# Nanobody mutations against a RelE/ParE family toxin

The target was a type II toxin-antitoxin system RelE/ParE family toxin from an Omnitrophica bacterium.

Target sequence: MRNIVILPSFERSLKKLTPQEKKQTAESLETFNGMLAFGHFPTGLGFKKINHDKYELRVTIRLRVVMKIEGDACYLVLVGNHDEVRRYLRNYR

Starting nanobody, numbered sequentially: EVQLVESGGGLVQAGGSLRLSCAASGSTLSDNANRWYRQAPGKQRELVASINSRGSTEYVDSVKGRFTISRDNAENTLYLQMNSLKPEDTAVYYCWDFSLSAGTIDYWGQGTQVTVSS

Here is the predicted structure of the unmutated complex.
Amino acid sequence: MRNIVILPSFERSLKKLTPQEKKQTAESLETFNGMLAFGHFPTGLGFKKINHDKYELRVTIRLRVVMKIEGDACYLVLVGNHDEVRRYLRNYR
Amino acid sequence: EVQLVESGGGLVQAGGSLRLSCAASGSTLSDNANRWYRQAPGKQRELVASINSRGSTEYVDSVKGRFTISRDNAENTLYLQMNSLKPEDTAVYYCWDFSLSAGTIDYWGQGTQVTVSS
């Protein structure tokens, strides 16, 4: 079973979101987590690989979650807009 | 702040039934996904059943047709009805609530023991 782990960087980025954005993020992660828990591919979530160990989950057209998948663990790295994600990936390849 | 308290476990003969309850405080269960997990001695904790925030349920194959997950929104309580119990169902059963809050995505109860004898 794949475990979801929250990193401090994700907590910091989550705190910057509006209440509505936090709710949308929680709903997307709930669906993602449910699909992983039952061994389903997370179709319909805008889930894609962005480099060798990083993945993106689309929350809205402007908001996405970056995660690192390593073994049986899925680490939530940050939630943010396209520019914030690009900045992260540039600094932490 | 979120507390989940399981109850209803015990010793039962194979073929019997038990209903587990999980009372929640600090969280409204129906706003979230909720699950039952179990852990047998020497094994990893495994998923049993899930009910999502929209009320849709899903079960692992080993319990389909025997177990039913449900929620009483007025009592803020999650249930697991377990029928046709087998010795392999012996485990500590844990209630789980999805909550994306400071430092965690979920909360766990302390567990309730279910022992199925032959």

All structures and binding effects here were predicted by computation, not measured.

## Round 1: N32I/R35E/E58H/F98L

With N32I/R35E/E58H/F98L, predicted binding fell sharply, and no reliable complex emerged. In the parent (the best design so far), Arg35 in CDR1 hydrogen-bonded to target Asn33, while Asn32 only grazed target Glu30. Glu58 in CDR2 met target Phe38 and His40, and Phe98 in CDR3 rested on target Ala26, Leu29 and Glu30. Reversing the charge at 35 or shrinking Phe98 could each have hurt.

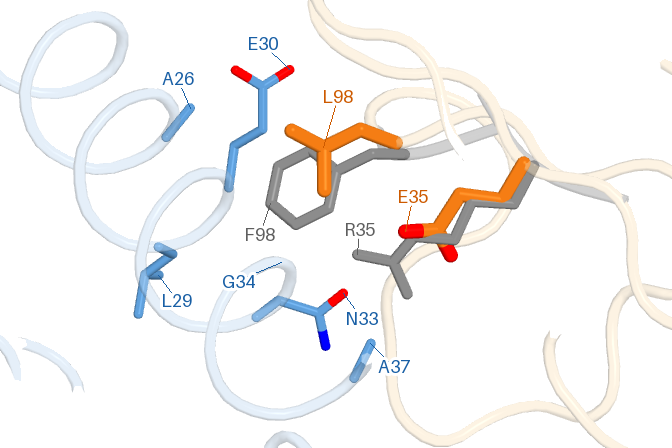
F98L and R35E overlaid on the parent's pose near target Leu29, Glu30 and Asn33, with old side chains gray, new ones orange and target residues blue. Only one of the repeated predictions is pictured each time, with dashes for its possible hydrogen bonds; the text goes by what most predictions agree on, which may be fewer bonds.

## Round 2: G103H

The G103H variant was predicted to bind more avidly and became the parent. Gly103 in CDR3 had made a backbone hydrogen bond to target Glu11. Histidine lost that bond and only brushed target Ile6 and Glu11, but neighboring binder Ala102 now nestled against Glu11. Replacing a flexible glycine may have settled the loop differently.

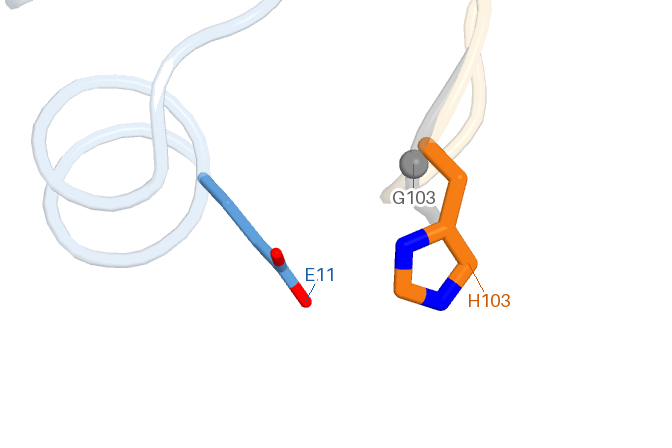
G103H beside target Glu11.

## Round 3: E58K/L100I/H103G/T104S

The predicted effect of E58K/L100I/H103G/T104S was a large loss of binding, with no dependable pose. Lysine reversed the charge facing target His40, and isoleucine reshaped the CDR3 contact with target Leu14, Ala26 and Leu29. H103G undid the previous gain, while Thr104 had hardly reached target Ile6. No single culprit could be identified.

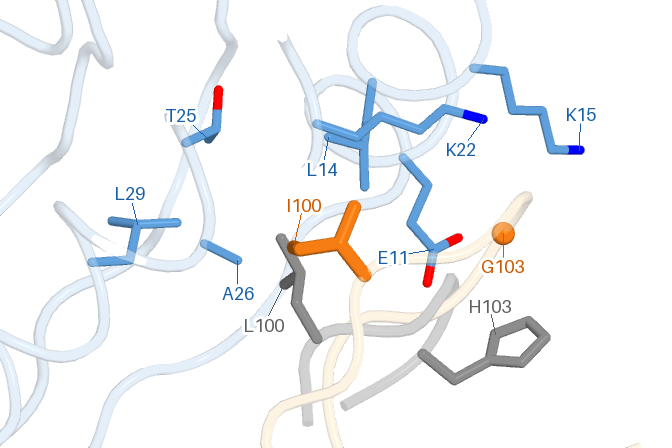
L100I and H103G near target Glu11, Leu14, Ala26 and Leu29.

## Round 4: A33V

One would expect A33V to bind more weakly than the parent. Valine kept this CDR1 position's backbone hydrogen bond and packing with target Glu30. However, binder Ser53 lost its hydrogen bond to that glutamate, and binder Glu58 lost its bond to target His40. The branched side chain may have nudged CDR2 out of place.

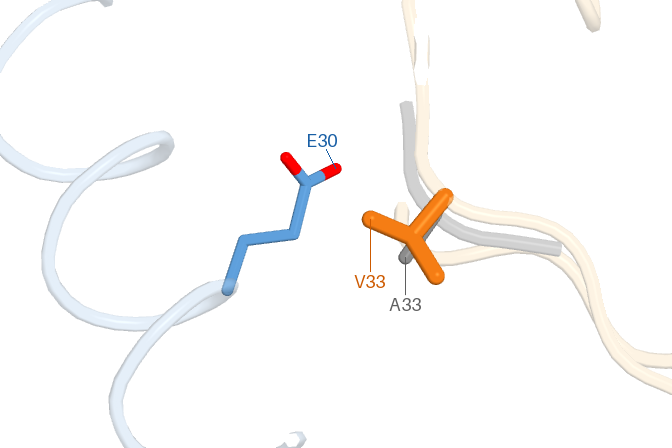
A33V beside target Glu30.

## Round 5: R35G/S50G/R54A/T104S

With R35G/S50G/R54A/T104S, modelled binding was greatly diminished and the placement was uncertain. Glycines removed the Arg35 side chain that bonded to target Asn33 and the CDR2 serine lying against target Phe38. Arg54 and Thr104 had only skimmed target Thr31 and Ile6, respectively, so losing Arg35 was a plausible cause.

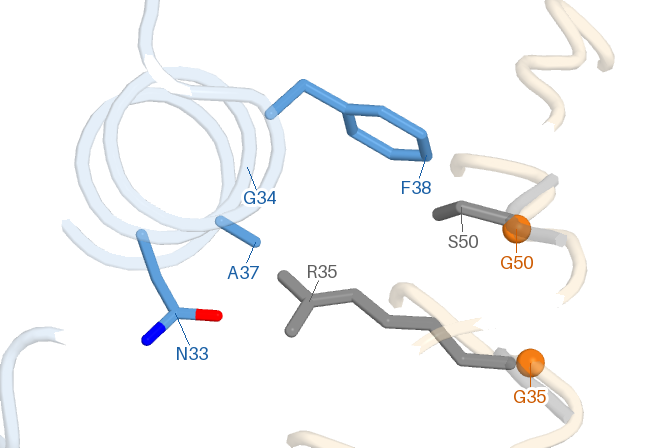
R35G and S50G overlaid on the parent's pose near target Asn33 and Phe38.

## Round 6: R54S/L100E/A102R

The R54S/L100E/A102R variant was predicted to bind far less avidly and found no convincing pose. Glutamate put a charge where Leu100 had met a nonpolar patch, which is usually costly. Arginine added considerable bulk where Ala102 had fitted against target Glu11, while Arg54 had offered little contact to lose.

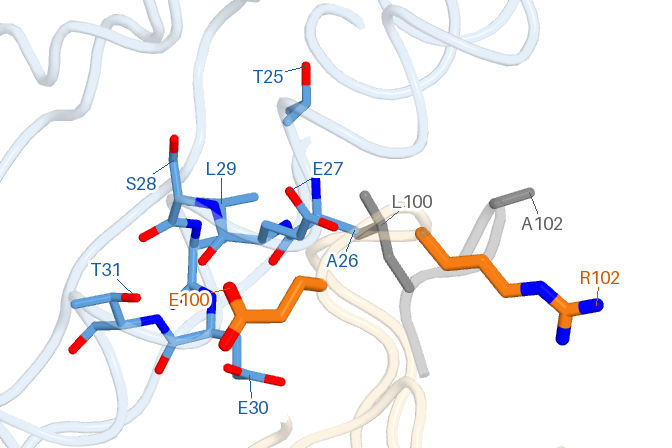
L100E and A102R overlaid on the parent's pose near target Ala26, Glu27 and Leu29.

## Round 7: S50D/N52L/R54N/F98I

For S50D/N52L/R54N/F98I, computed engagement dropped far below the parent's, with no trustworthy complex. Aspartate brought charge to a position beside the target's Phe38 ring, and isoleucine removed the binder's own ring from the helix carrying target Leu29. Asn52 and Arg54 in CDR2 had made only glancing contacts.

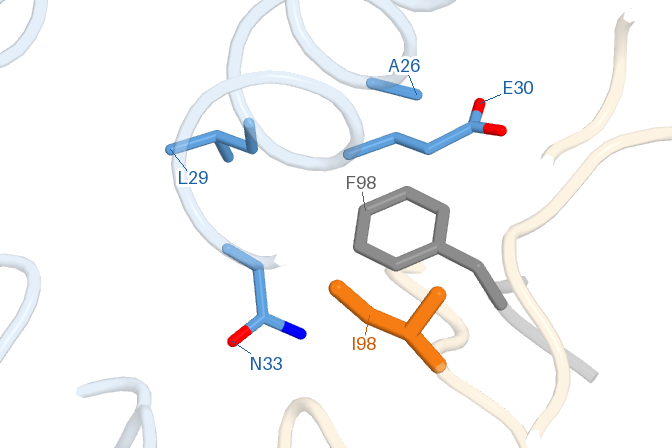
F98I near target Ala26, Leu29, Glu30 and Asn33.

## Round 8: R35G/A102L/I105V

One would expect much weaker binding from R35G/A102L/I105V, which could not be placed reliably. The arginine's bond to target Asn33 was again sacrificed. Leucine enlarged the residue beside target Glu11, and valine shortened CDR3's Ile105, which had covered target strand residues Ile4 and Ile6.

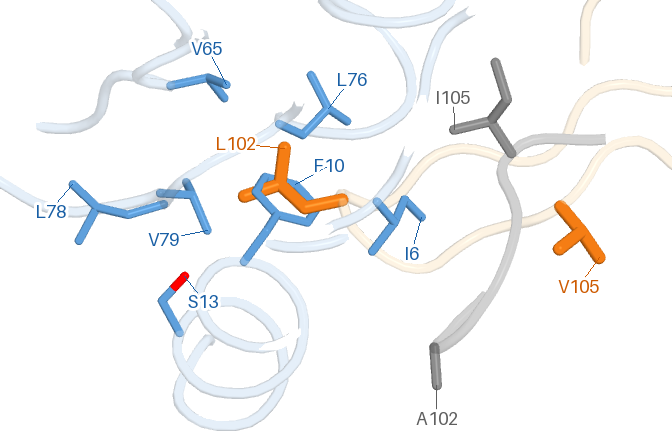
I105V and A102L overlaid on the parent's pose near target Ile6 and Phe10.

## Round 9: I105V

With I105V alone, predicted binding appeared unaffected, and the parent was retained. Valine still reached target Ile4 and Ile6, and binder Phe98 gained contact with target Asn33. This tolerance suggested that round 8's loss came mainly from R35G, A102L or both.

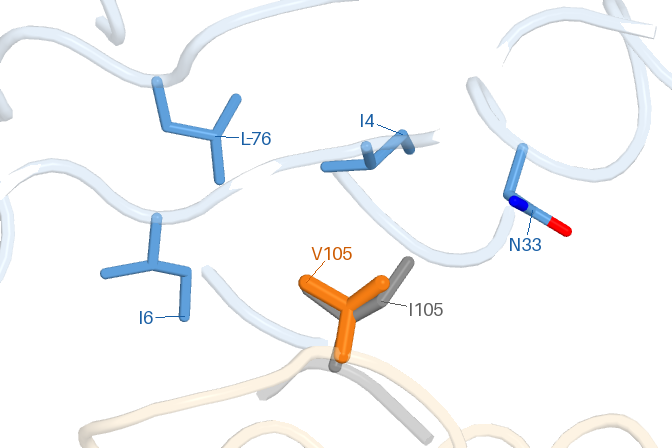
I105V beside target Ile4 and Ile6.

## Round 10: S53A/L100I/S101Y

The S53A/L100I/S101Y variant was predicted to bind far less avidly. Alanine lacked the hydroxyl with which Ser53 had bonded to target Glu30. Ile100 kept target Leu14 and Ala26 but traded Leu29 for Thr25. Tyr101 leaned on target Lys22, whereas serine had grazed Ile6 and Leu14. Binder Ala102 also left target Glu11. A new salt bridge between binder Arg54 and target Glu27 evidently did not compensate.

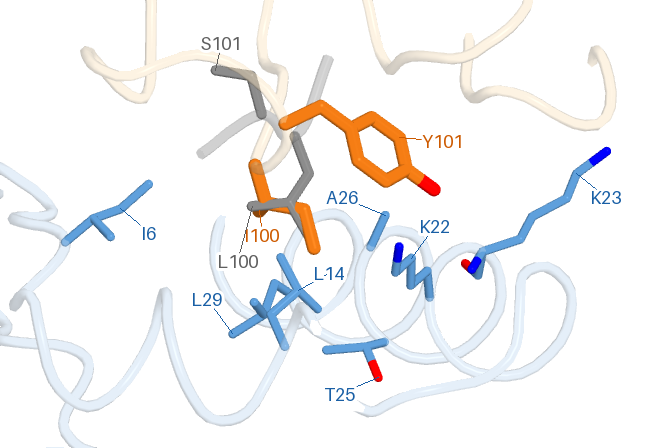
L100I and S101Y near target Leu14, Lys22, Thr25 and Leu29.

## Round 11: F98I

On its own, F98I greatly reduced predicted binding and left no credible pose. A branched aliphatic side chain apparently could not replace the flat ring spanning target Ala26, Leu29 and Glu30. This mutation could have been enough to explain round 7.

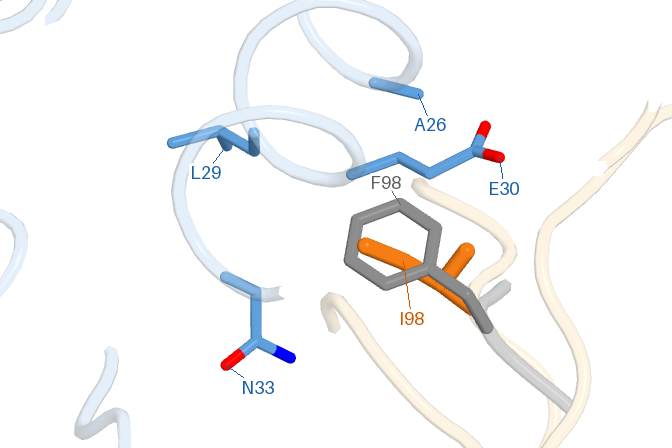
F98I beside target Ala26, Leu29 and Glu30.

## Round 12: W96Y/F98Y/L100R

One would expect W96Y/F98Y/L100R to bind far more weakly, and its pose was unresolved. Trp96 in CDR3 had only brushed target Asn33. The other mutations brought a hydroxyl and a positive charge to the largely nonpolar surface around target Ala26 and Leu29. Whether Tyr98 alone would be tolerated remained unknown.

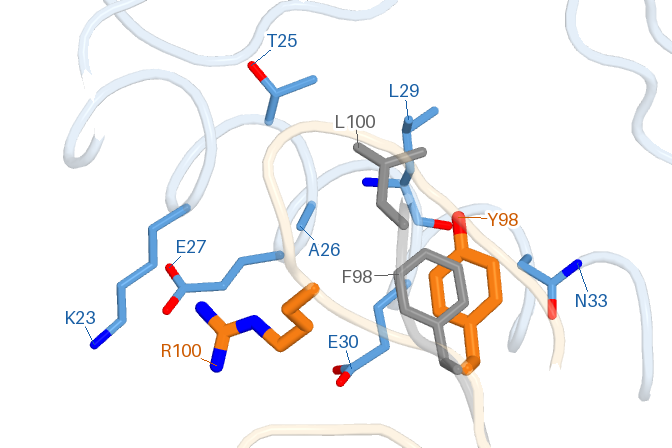
L100R and F98Y overlaid on the parent's pose near target Ala26, Leu29 and Glu30.

## Round 13: R35W/S53L/H103N/I105V

With R35W/S53L/H103N/I105V, modelled binding fell steeply and no clear docking remained. Bulky hydrophobic residues replaced the binder's hydrogen-bond partners for target Asn33 and Glu30, a likely cost. The favorable His103 was also lost, whereas I105V had been harmless alone.

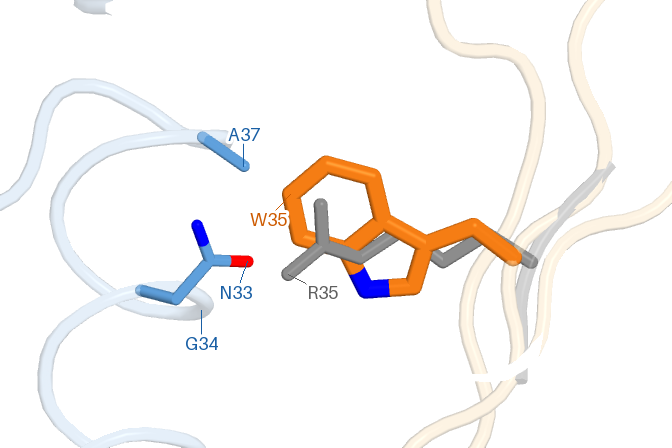
R35W overlaid on the parent's pose near target Asn33, Gly34 and Ala37.

## Round 14: S50G/N52T/S101N/I105Y

The S50G/N52T/S101N/I105Y variant was predicted to bind more avidly and became the parent. Tyr105 kept contact with target Ile4 but not Ile6, Gly50 gave up most contact with target Phe38, and Thr52 and Asn101 stayed peripheral. Elsewhere, binder Ser53 added a backbone hydrogen bond to target Glu30, and binder Glu58 settled against target His40. CDR2 may have seated better, though no mutation could be credited individually.

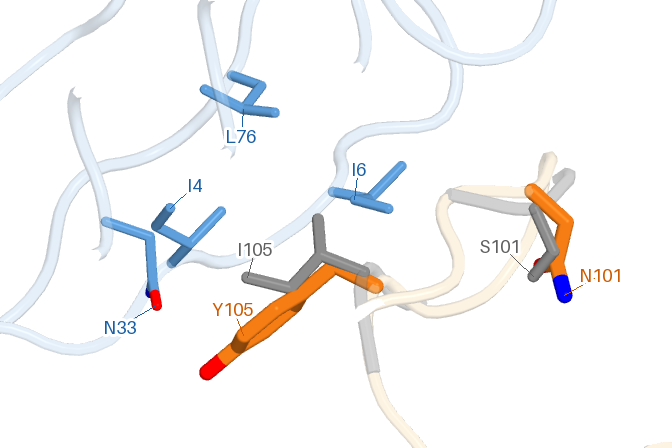
I105Y and S101N near target Ile4 and Ile6.

## Round 15: R35G/T52E/N101S

Predicted engagement for R35G/T52E/N101S was far below the parent's, without a reliable pose. Besides losing Arg35, the binder gained a glutamate near target Glu30, where like charges could repel. N101S merely restored the original serine at a lightly contacting position.

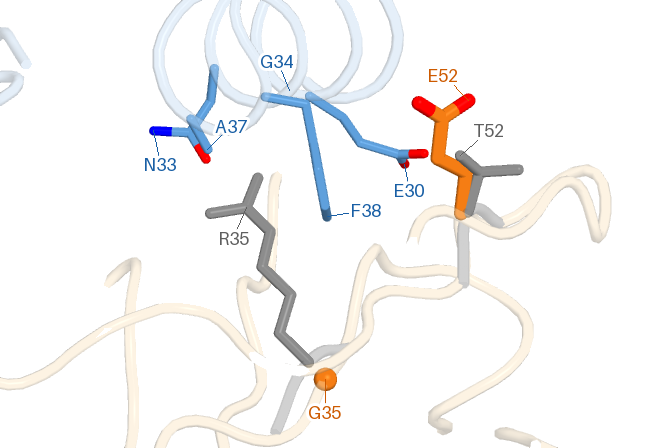
T52E and R35G overlaid on the parent's pose near target Glu30 and Asn33.

## Round 16: T57I/S99K/T104R

One would expect T57I/S99K/T104R to bind more tightly, and it was kept. Positions 57 in CDR2 and 99 in CDR3 had no lasting target contact before or after, and Arg104, like threonine, only skimmed target Ile6. Binder His103 did gain a hydrogen bond to target Glu11. The effect may have been indirect, since the mutated residues' own contacts did not explain it.

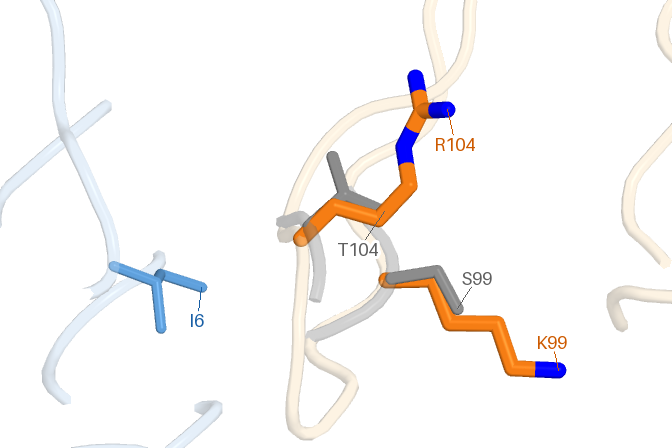
T104R and S99K with target Ile6.

## What the target wants from a binder

The best design was round 16's, carrying S50G/N52T/T57I/S99K/S101N/G103H/T104R/I105Y. It was predicted to bind far better than the starting nanobody, with moderate confidence in its interface.

Final sequence: EVQLVESGGGLVQAGGSLRLSCAASGSTLSDNANRWYRQAPGKQRELVAGITSRGSIEYVDSVKGRFTISRDNAENTLYLQMNSLKPEDTAVYYCWDFKLNAHRYDYWGQGTQVTVSS

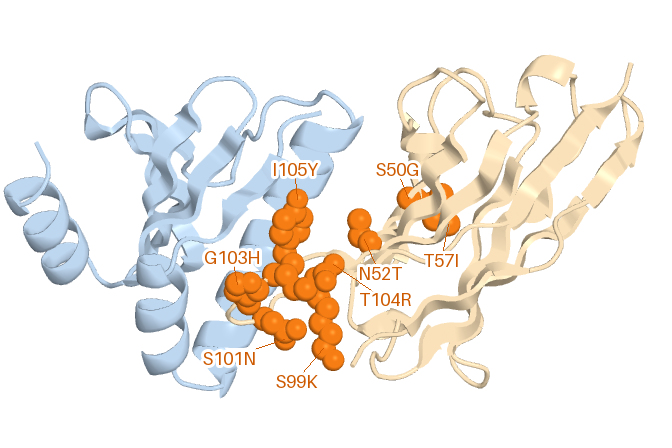
The final complex, with the target pale blue, the binder pale orange and side chains that differ from the start as orange spheres.

The predictions favored a hydrophobic CDR3 core, with Phe98 over target Leu29, Glu30 and Asn33, and Leu100 against target Leu14, Ala26 and Leu29. Position 105 accepted aliphatic or aromatic residues beside target Ile4, and the final tyrosine also bonded to that residue's backbone. Framework Tyr37 covered target Met1, while framework Leu47 covered target Ala37 and Phe38.

Around that core, the predictions favored small Ala33 and hydrogen-bonding Ser53 at target Glu30, Arg35 at target Asn33, Glu58 at target Phe38 and His40, and Ala102 with His103 at target Glu11. Binder Arg54 also formed a salt bridge with target Glu27 in the final model.

The clearest things to avoid were isoleucine at 98 and valine at 33, each unfavorable alone. Every variant that replaced Arg35, Ser53, Glu58 or Leu100 was also predicted to bind far worse, though those mutations always came with others.